An arginine projects from a helix of the target, diacetyl reductase [(S)-acetoin forming] from Gammaproteobacteria, offering both a positive charge and a long stem to pack against. The same helix carries a phenylalanine, and a strand and a loop near the N-terminus lie close by.

Target sequence: MGFFSKKVKPSQNAYAVVTGAGSGIGRSFAMELSKRGGTVVCADINLDAAQETVNLIESQTSGKAFAVQCDVGVKEQVKALAEQAEKLMNHPVSLVINNAGVGLGGKFDEVSLEDWQWCMHVNLWGVIHGCHYFVPKFKQQGRGAIINVASAAGYTAAPEMTA

Starting minibinder, 68 residues: MEITKLWENDKGAALFAIKAKDIKELVDAIDKIYDENARPGVPVGIDDINPTEYPDGSWTALLFFRLV

Folding the sequences together gives this model.
Amino acid sequence: MGFFSKKVKPSQNAYAVVTGAGSGIGRSFAMELSKRGGTVVCADINLDAAQETVNLIESQTSGKAFAVQCDVGVKEQVKALAEQAEKLMNHPVSLVINNAGVGLGGKFDEVSLEDWQWCMHVNLWGVIHGCHYFVPKFKQQGRGAIINVASAAGYTAAPEMTA
Amino acid sequence: MEITKLWENDKGAALFAIKAKDIKELVDAIDKIYDENARPGVPVGIDDINPTEYPDGSWTALLFFRLV
């Protein structure tokens, strides 16, 4: 029966915001979402890196993409990103990938307090800010997905660090 | 792709281990987990924990699904 509706896949024809989109898995997500018919706002603290991802999308897909500079650790910049993304895409955001992150190298006892503070600025507060400014919109819409990418860089190779 | 459910609770949260051969399969895994666990009218959060790309282009990740 081709008449039964299917659930909407979050990756299909998404109106997506991807942070940390200038490299790594963030760039890979942005590219894949574009290949699936999405419109993608590529946010990164490094605007040139975000623009490189936009250029790749435009050269390899028929999708639309936009580059926006954003330090996710600064709440005002994430608020501005949320507002700007809706304007750029001319559509409510349907998918957020909170991917901006920094890794801590070495063992826990070799990591300075300043390194921990920077890691928390990006990895914790960046995710909190993304949730704070996008989740209420998703709840009002009755739809939407937020994907929080968390790096365990600086942990041991084992997946359970607090055993 | 391989999706293994590691844990779940009675509030609709669940943890999955993913092996995917490329980013396309990782995104497919996210879509599949969403389709099987989402509820109409309820937004979704997914915590993608320690996604790792290997030299052959494959990925592993832990995905913590929750209803928002």

The binder's first helix lies across the target's Phe29, Glu32 and Arg36 and reaches the target loop running from Lys7 to Ser11. Its third strand pairs, backbone to backbone, with the target's Gly144 to Ala150. However plausible they seem, all structures and binding effects here are computed, not measured.

## Glutamate at 48

The first candidate has glutamate in place of the binder's Asp48, a change predicted to be neutral. This strand residue keeps its backbone hydrogen bonds to the target's Asn148 and Ala150 and its contact with Val149, and now reaches Phe29 and Ile147. Bringing a charge to these nonpolar residues may offset the added packing. The starting design remains the running best.

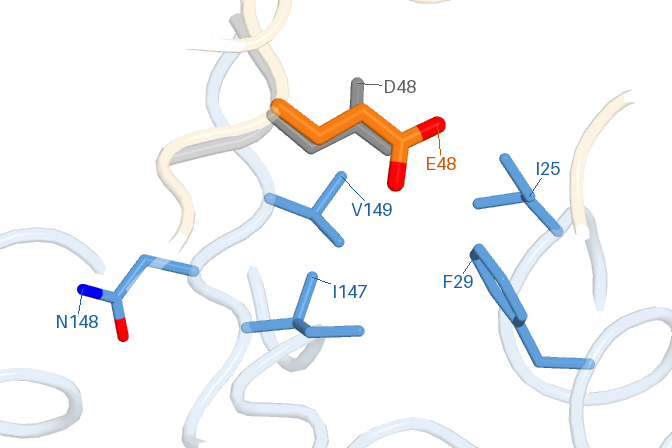
Glutamate (orange) in place of the binder's Asp48 (gray), with target residues including Phe29, Ile147 and Val149 in blue. The close-ups each come from a single predicted structure, whose polar contacts are dashed; the description keeps to bonds found in a majority of the models.

## Histidine at 28

With histidine in place of Asp28 on the binder's helix, the candidate ranks lower. Aspartate forms a salt bridge with the target's Arg36, whereas histidine only grazes it. Losing that polar contact is the likely cost, and the change is dropped.

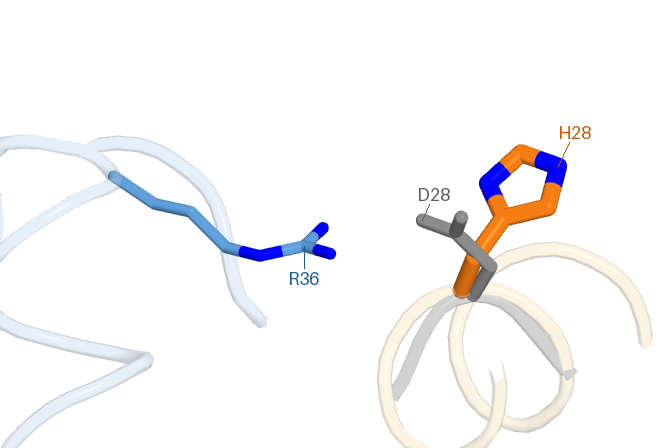
Histidine in place of the binder's Asp28, beside the target's Arg36.

## Lysine at 44

Lysine in place of the binder's Val44 leaves predicted affinity about the same. Valine's backbone bonds to the target's Gly144 and Ile146, while lysine finds no lasting partner. The binder shifts, and new contacts between its helix and the target's Val8, Ser11 and Gln12 may make up for the lost strand pairing. Valine stays.

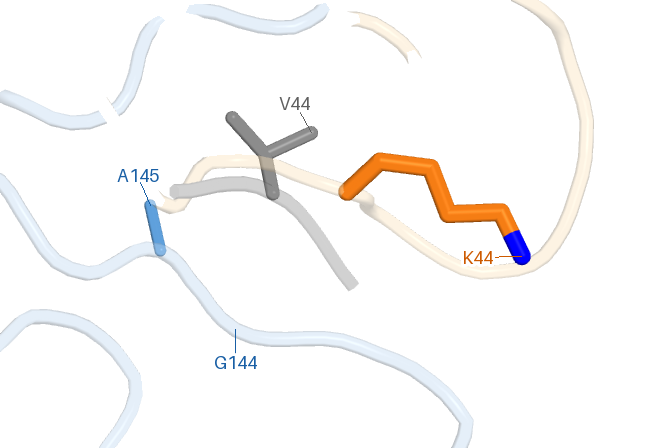
Lysine in place of the binder's Val44, near the target's Gly144 and Ala145.

## Tyrosine at 24

Tyrosine in place of Lys24, on the binder's helix, is predicted to be deleterious. It preserves the contact with the target's Glu32 and the backbone hydrogen bond to Arg36, and adds packing against that arginine. The contacts offer no clear explanation, though lysine's charge may suit the acidic Glu32. Lysine is retained.

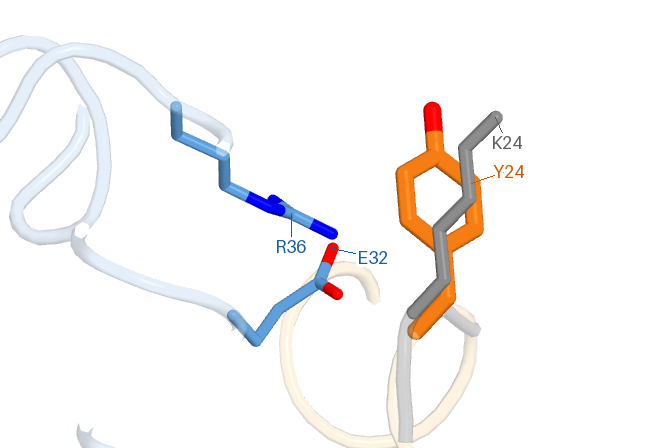
Tyrosine in place of the binder's Lys24, with the target's Glu32 and Arg36.

## Phenylalanine at 23

With phenylalanine in place of the binder's Ile23, the candidate ranks higher. Both residues rest on Ser28 and Phe29 of the target helix, but the ring also reaches Glu32. A broad aromatic side chain probably covers this surface more fully, although packing also changes elsewhere. This candidate becomes the running best.

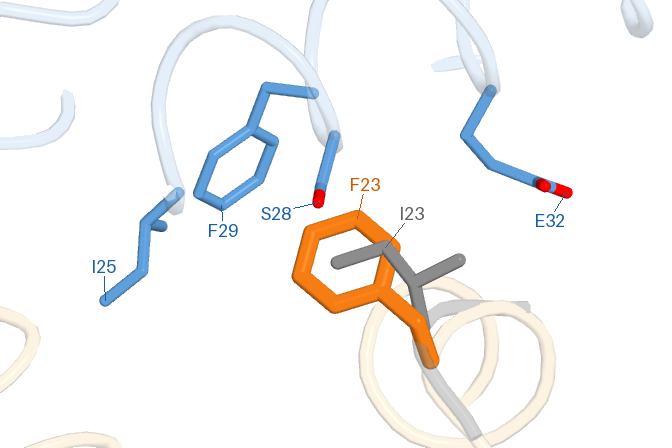
Phenylalanine in place of the binder's Ile23, with the target's Ile25, Ser28, Phe29 and Glu32.

## Tyrosine at 31

A candidate with tyrosine in place of the binder's Asp31 is expected to be a far weaker binder. From the helix, aspartate links two parts of the target, forming a salt bridge with Arg36 and hydrogen bonds with the side chain and backbone of Ser11. Tyrosine gives up these bonds and lodges against the target's Phe29, Leu33 and Ile97. The binder moves, presumably to accommodate the ring, and its Phe23 parts from the target's Phe29 and Glu32. The change is discarded.

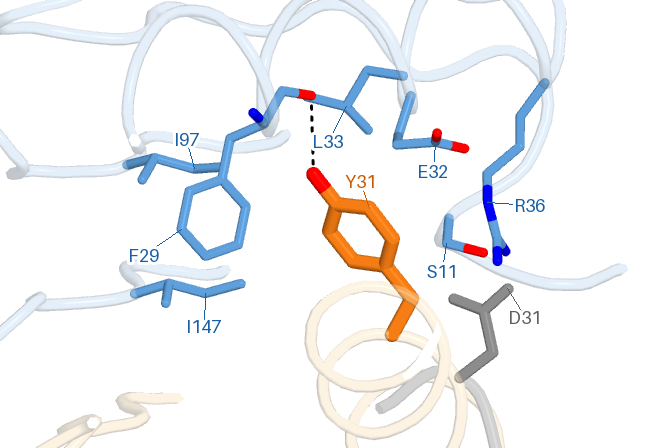
Tyrosine in place of the binder's Asp31, among target residues including Ser11, Phe29, Leu33, Arg36 and Ile97.

## Asparagine at 28

Asparagine in place of the binder's Asp28 is predicted to be neutral. The salt bridge to the target's Arg36 becomes a hydrogen bond. Taken with the histidine result, this suggests that the position needs a polar contact with the arginine but can do without a full charge. The running best keeps aspartate.

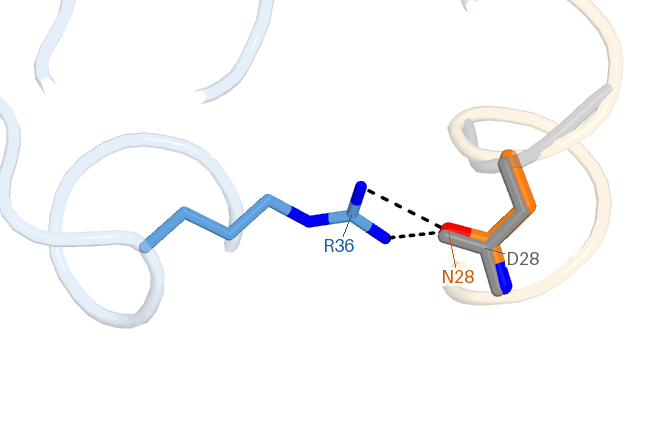
Asparagine in place of the binder's Asp28, beside the target's Arg36.

## Valine at 30

With valine in place of Ile30 on the binder's helix, predicted affinity is lower. Isoleucine sits against the target's Phe29, whereas valine, one carbon smaller, loses that contact and merely brushes Ile147. The extra reach appears to matter, and isoleucine stays.

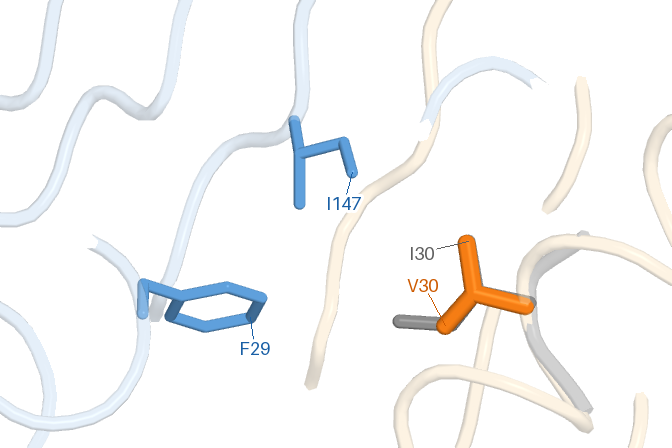
Valine in place of the binder's Ile30, with the target's Phe29 and Ile147.

## Glutamate at 31

Glutamate in place of the binder's Asp31 is predicted to be strongly deleterious. The contacts do not account for this: glutamate still touches the target's Lys9 and Pro10, bonds to Ser11 and pairs with Arg36. The longer side chain may have to strain to reach the same partners. The running best is unchanged.

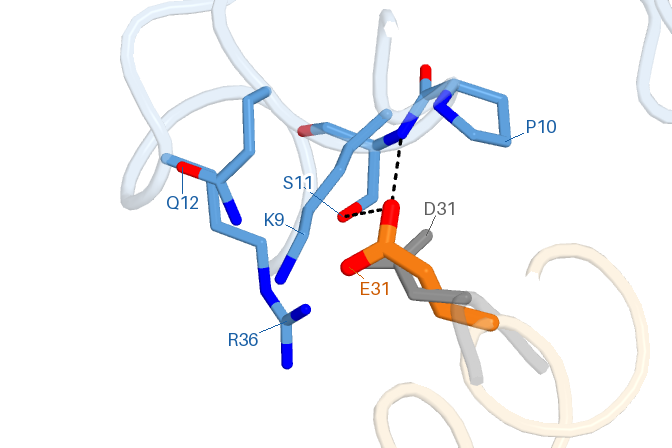
Glutamate in place of the binder's Asp31, with the target's Lys9 to Gln12 and Arg36.

## Serine at 17

The candidate with serine in place of the binder's Ala17 ranks about the same. This position lies on the binder's second strand, where neither residue makes sustained contact with the target, so the added hydroxyl probably has little bearing on the interface. Alanine is kept.

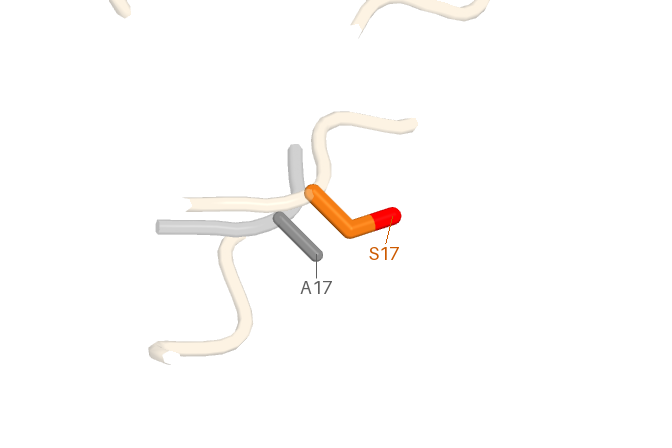
Serine in place of the binder's Ala17, with no target residue near enough to show.

## Glutamate at 48, with Phe23

Glutamate in place of the binder's Asp48, now in the design carrying Phe23, is again predicted to be neutral. The backbone bonds to the target's Asn148 and Ala150 persist, and the side chain trades contact with Val149 for contact with Phe29. Reaching that ring with an acid seems to bring no net gain, and the change is not adopted.

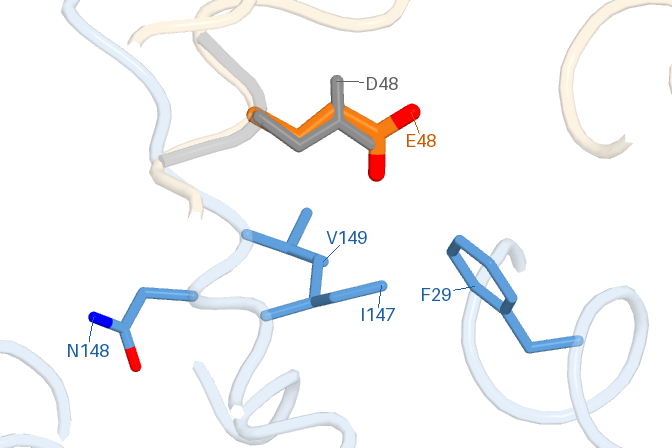
Glutamate in place of the binder's Asp48, with the target's Phe29, Ile147, Asn148 and Val149.

## Tryptophan at 35

Tryptophan in place of Asp35, on the binder's helix, leaves predicted affinity essentially unchanged. Aspartate both touches the target's Lys7 and forms a salt bridge with it, while tryptophan keeps only the packing. Either this ion pair contributes little or the large ring compensates for it. Aspartate remains.

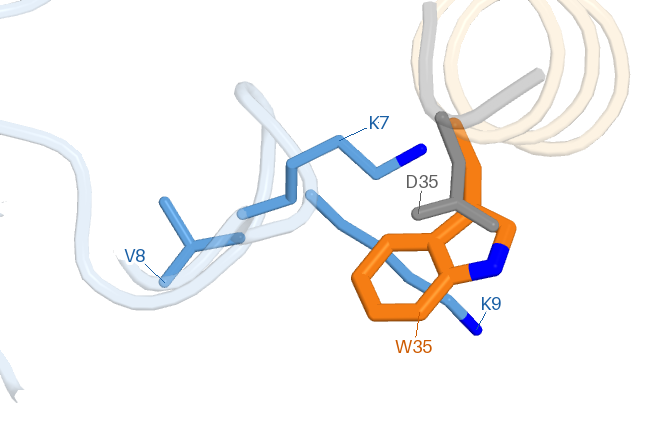
Tryptophan in place of the binder's Asp35, near the target's Lys7, Val8 and Lys9.

## Asparagine at 31

With asparagine in place of the binder's Asp31, the candidate ranks far lower. The amide is close to aspartate in size and keeps the hydrogen bonds to the target's Ser11, but the salt bridge to Arg36 is gone. Since glutamate keeps the charge and also fares poorly, the site appears to require both a negative charge and a short side chain. Aspartate is retained.

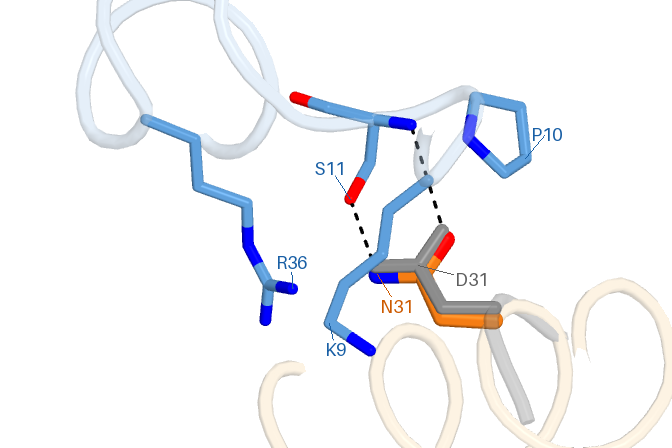
Asparagine in place of the binder's Asp31, with the target's Lys9, Pro10, Ser11 and Arg36.

## Leucine at 48

Leucine in place of the binder's Asp48 is predicted to be strongly beneficial. The backbone still pairs with the target's Asn148 and Ala150, and the side chain now meets Phe29 instead of Val149. Glutamate makes the same contacts without benefit, so the gain probably comes from replacing a carboxylate, which is costly to strip of water, with a hydrocarbon suited to this nonpolar patch. The candidate, carrying Phe23 and Leu48, becomes the running best.

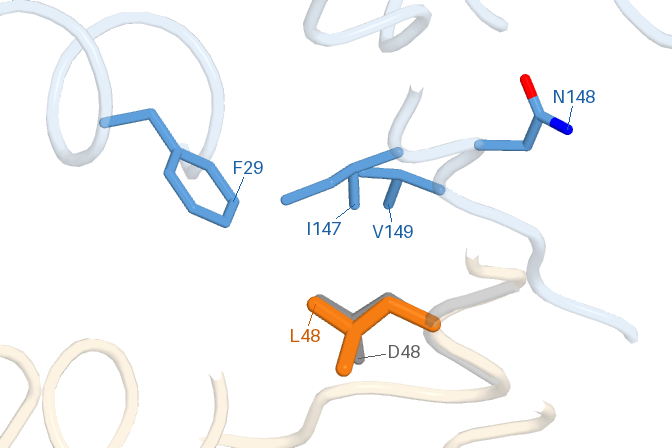
Leucine in place of the binder's Asp48, with the target's Phe29, Ile147, Asn148 and Val149.

## Threonine at 27

Threonine in place of Val27, on the binder's helix, gives a candidate expected to be a weaker binder. Valine lies against the target's Phe29, Glu32 and Arg36, and threonine, despite its similar shape, loses Phe29. A hydroxyl is probably a poorer neighbor for the ring than the methyl it replaces. Valine stays.

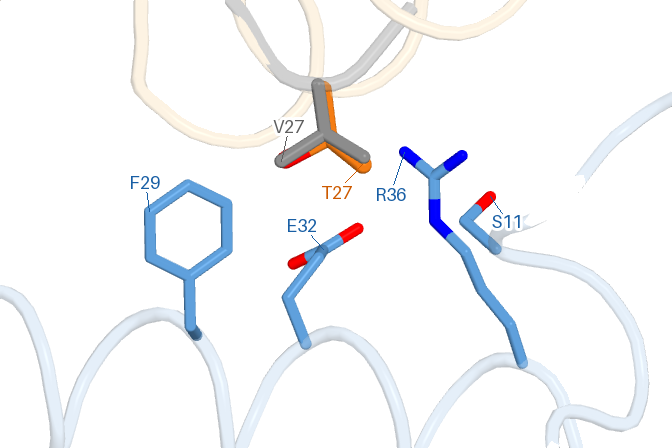
Threonine in place of the binder's Val27, with the target's Ser11, Phe29, Glu32 and Arg36.

## Leucine at 23

With leucine in place of the binder's Phe23, predicted affinity is lower. In the running best, the ring spans the target's Ile25, Ser28, Phe29 and Glu32. Leucine touches only Ser28, and the binder's Ile30 also loses contact with the target's Phe29. As with isoleucine, being nonpolar seems insufficient without the breadth of the ring, so phenylalanine is kept.

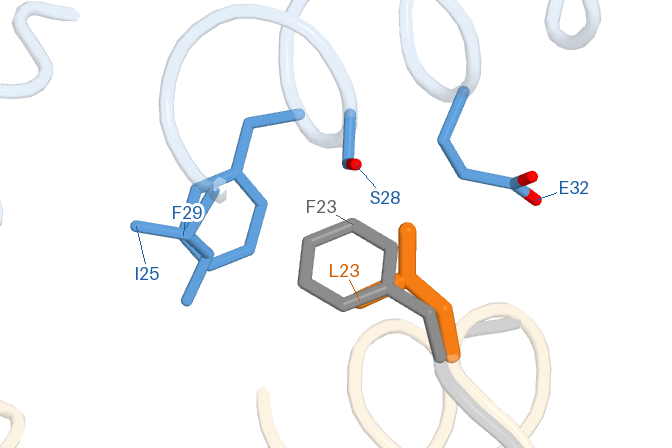
Leucine in place of the binder's Phe23, with the target's Ile25, Ser28, Phe29 and Glu32.

## The final design

The best design overall has phenylalanine in place of Ile23 and leucine in place of Asp48. It ranks far higher than the start, and its interface is predicted with confidence.

Final sequence: MEITKLWENDKGAALFAIKAKDFKELVDAIDKIYDENARPGVPVGIDLINPTEYPDGSWTALLFFRLV

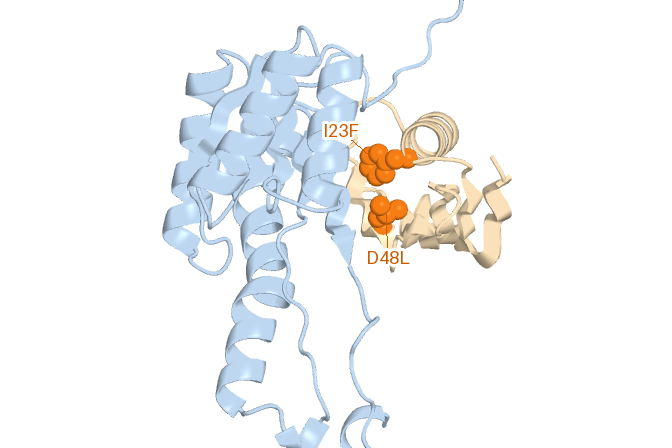
The whole final complex, with the target in pale blue, the binder in pale orange and the side chains that differ from the start as orange spheres.

## What this target wants

The predictions favor a binder that surrounds the target's Phe29 with nonpolar side chains: an aromatic ring at binder position 23, valine at 27, isoleucine at 30 and leucine at 48. Alongside this cluster, binder residues 44, 46, 48 and 50 pair through their backbones with the target's Gly144 to Ala150.

Among the polar positions, the predictions most strongly favor aspartate at binder position 31, bridging the target's Ser11 and Arg36. They also favor aspartate or asparagine at 28 as a partner for that arginine, and lysine over tyrosine at 24. Binder positions 17, 35 and 44 each tolerate the one change tried there.

The changes to avoid, by these predictions, are those that lengthen, enlarge or neutralize the binder's Asp31, remove the polar contact at 28, or put smaller or more polar side chains in the cluster around the target's Phe29.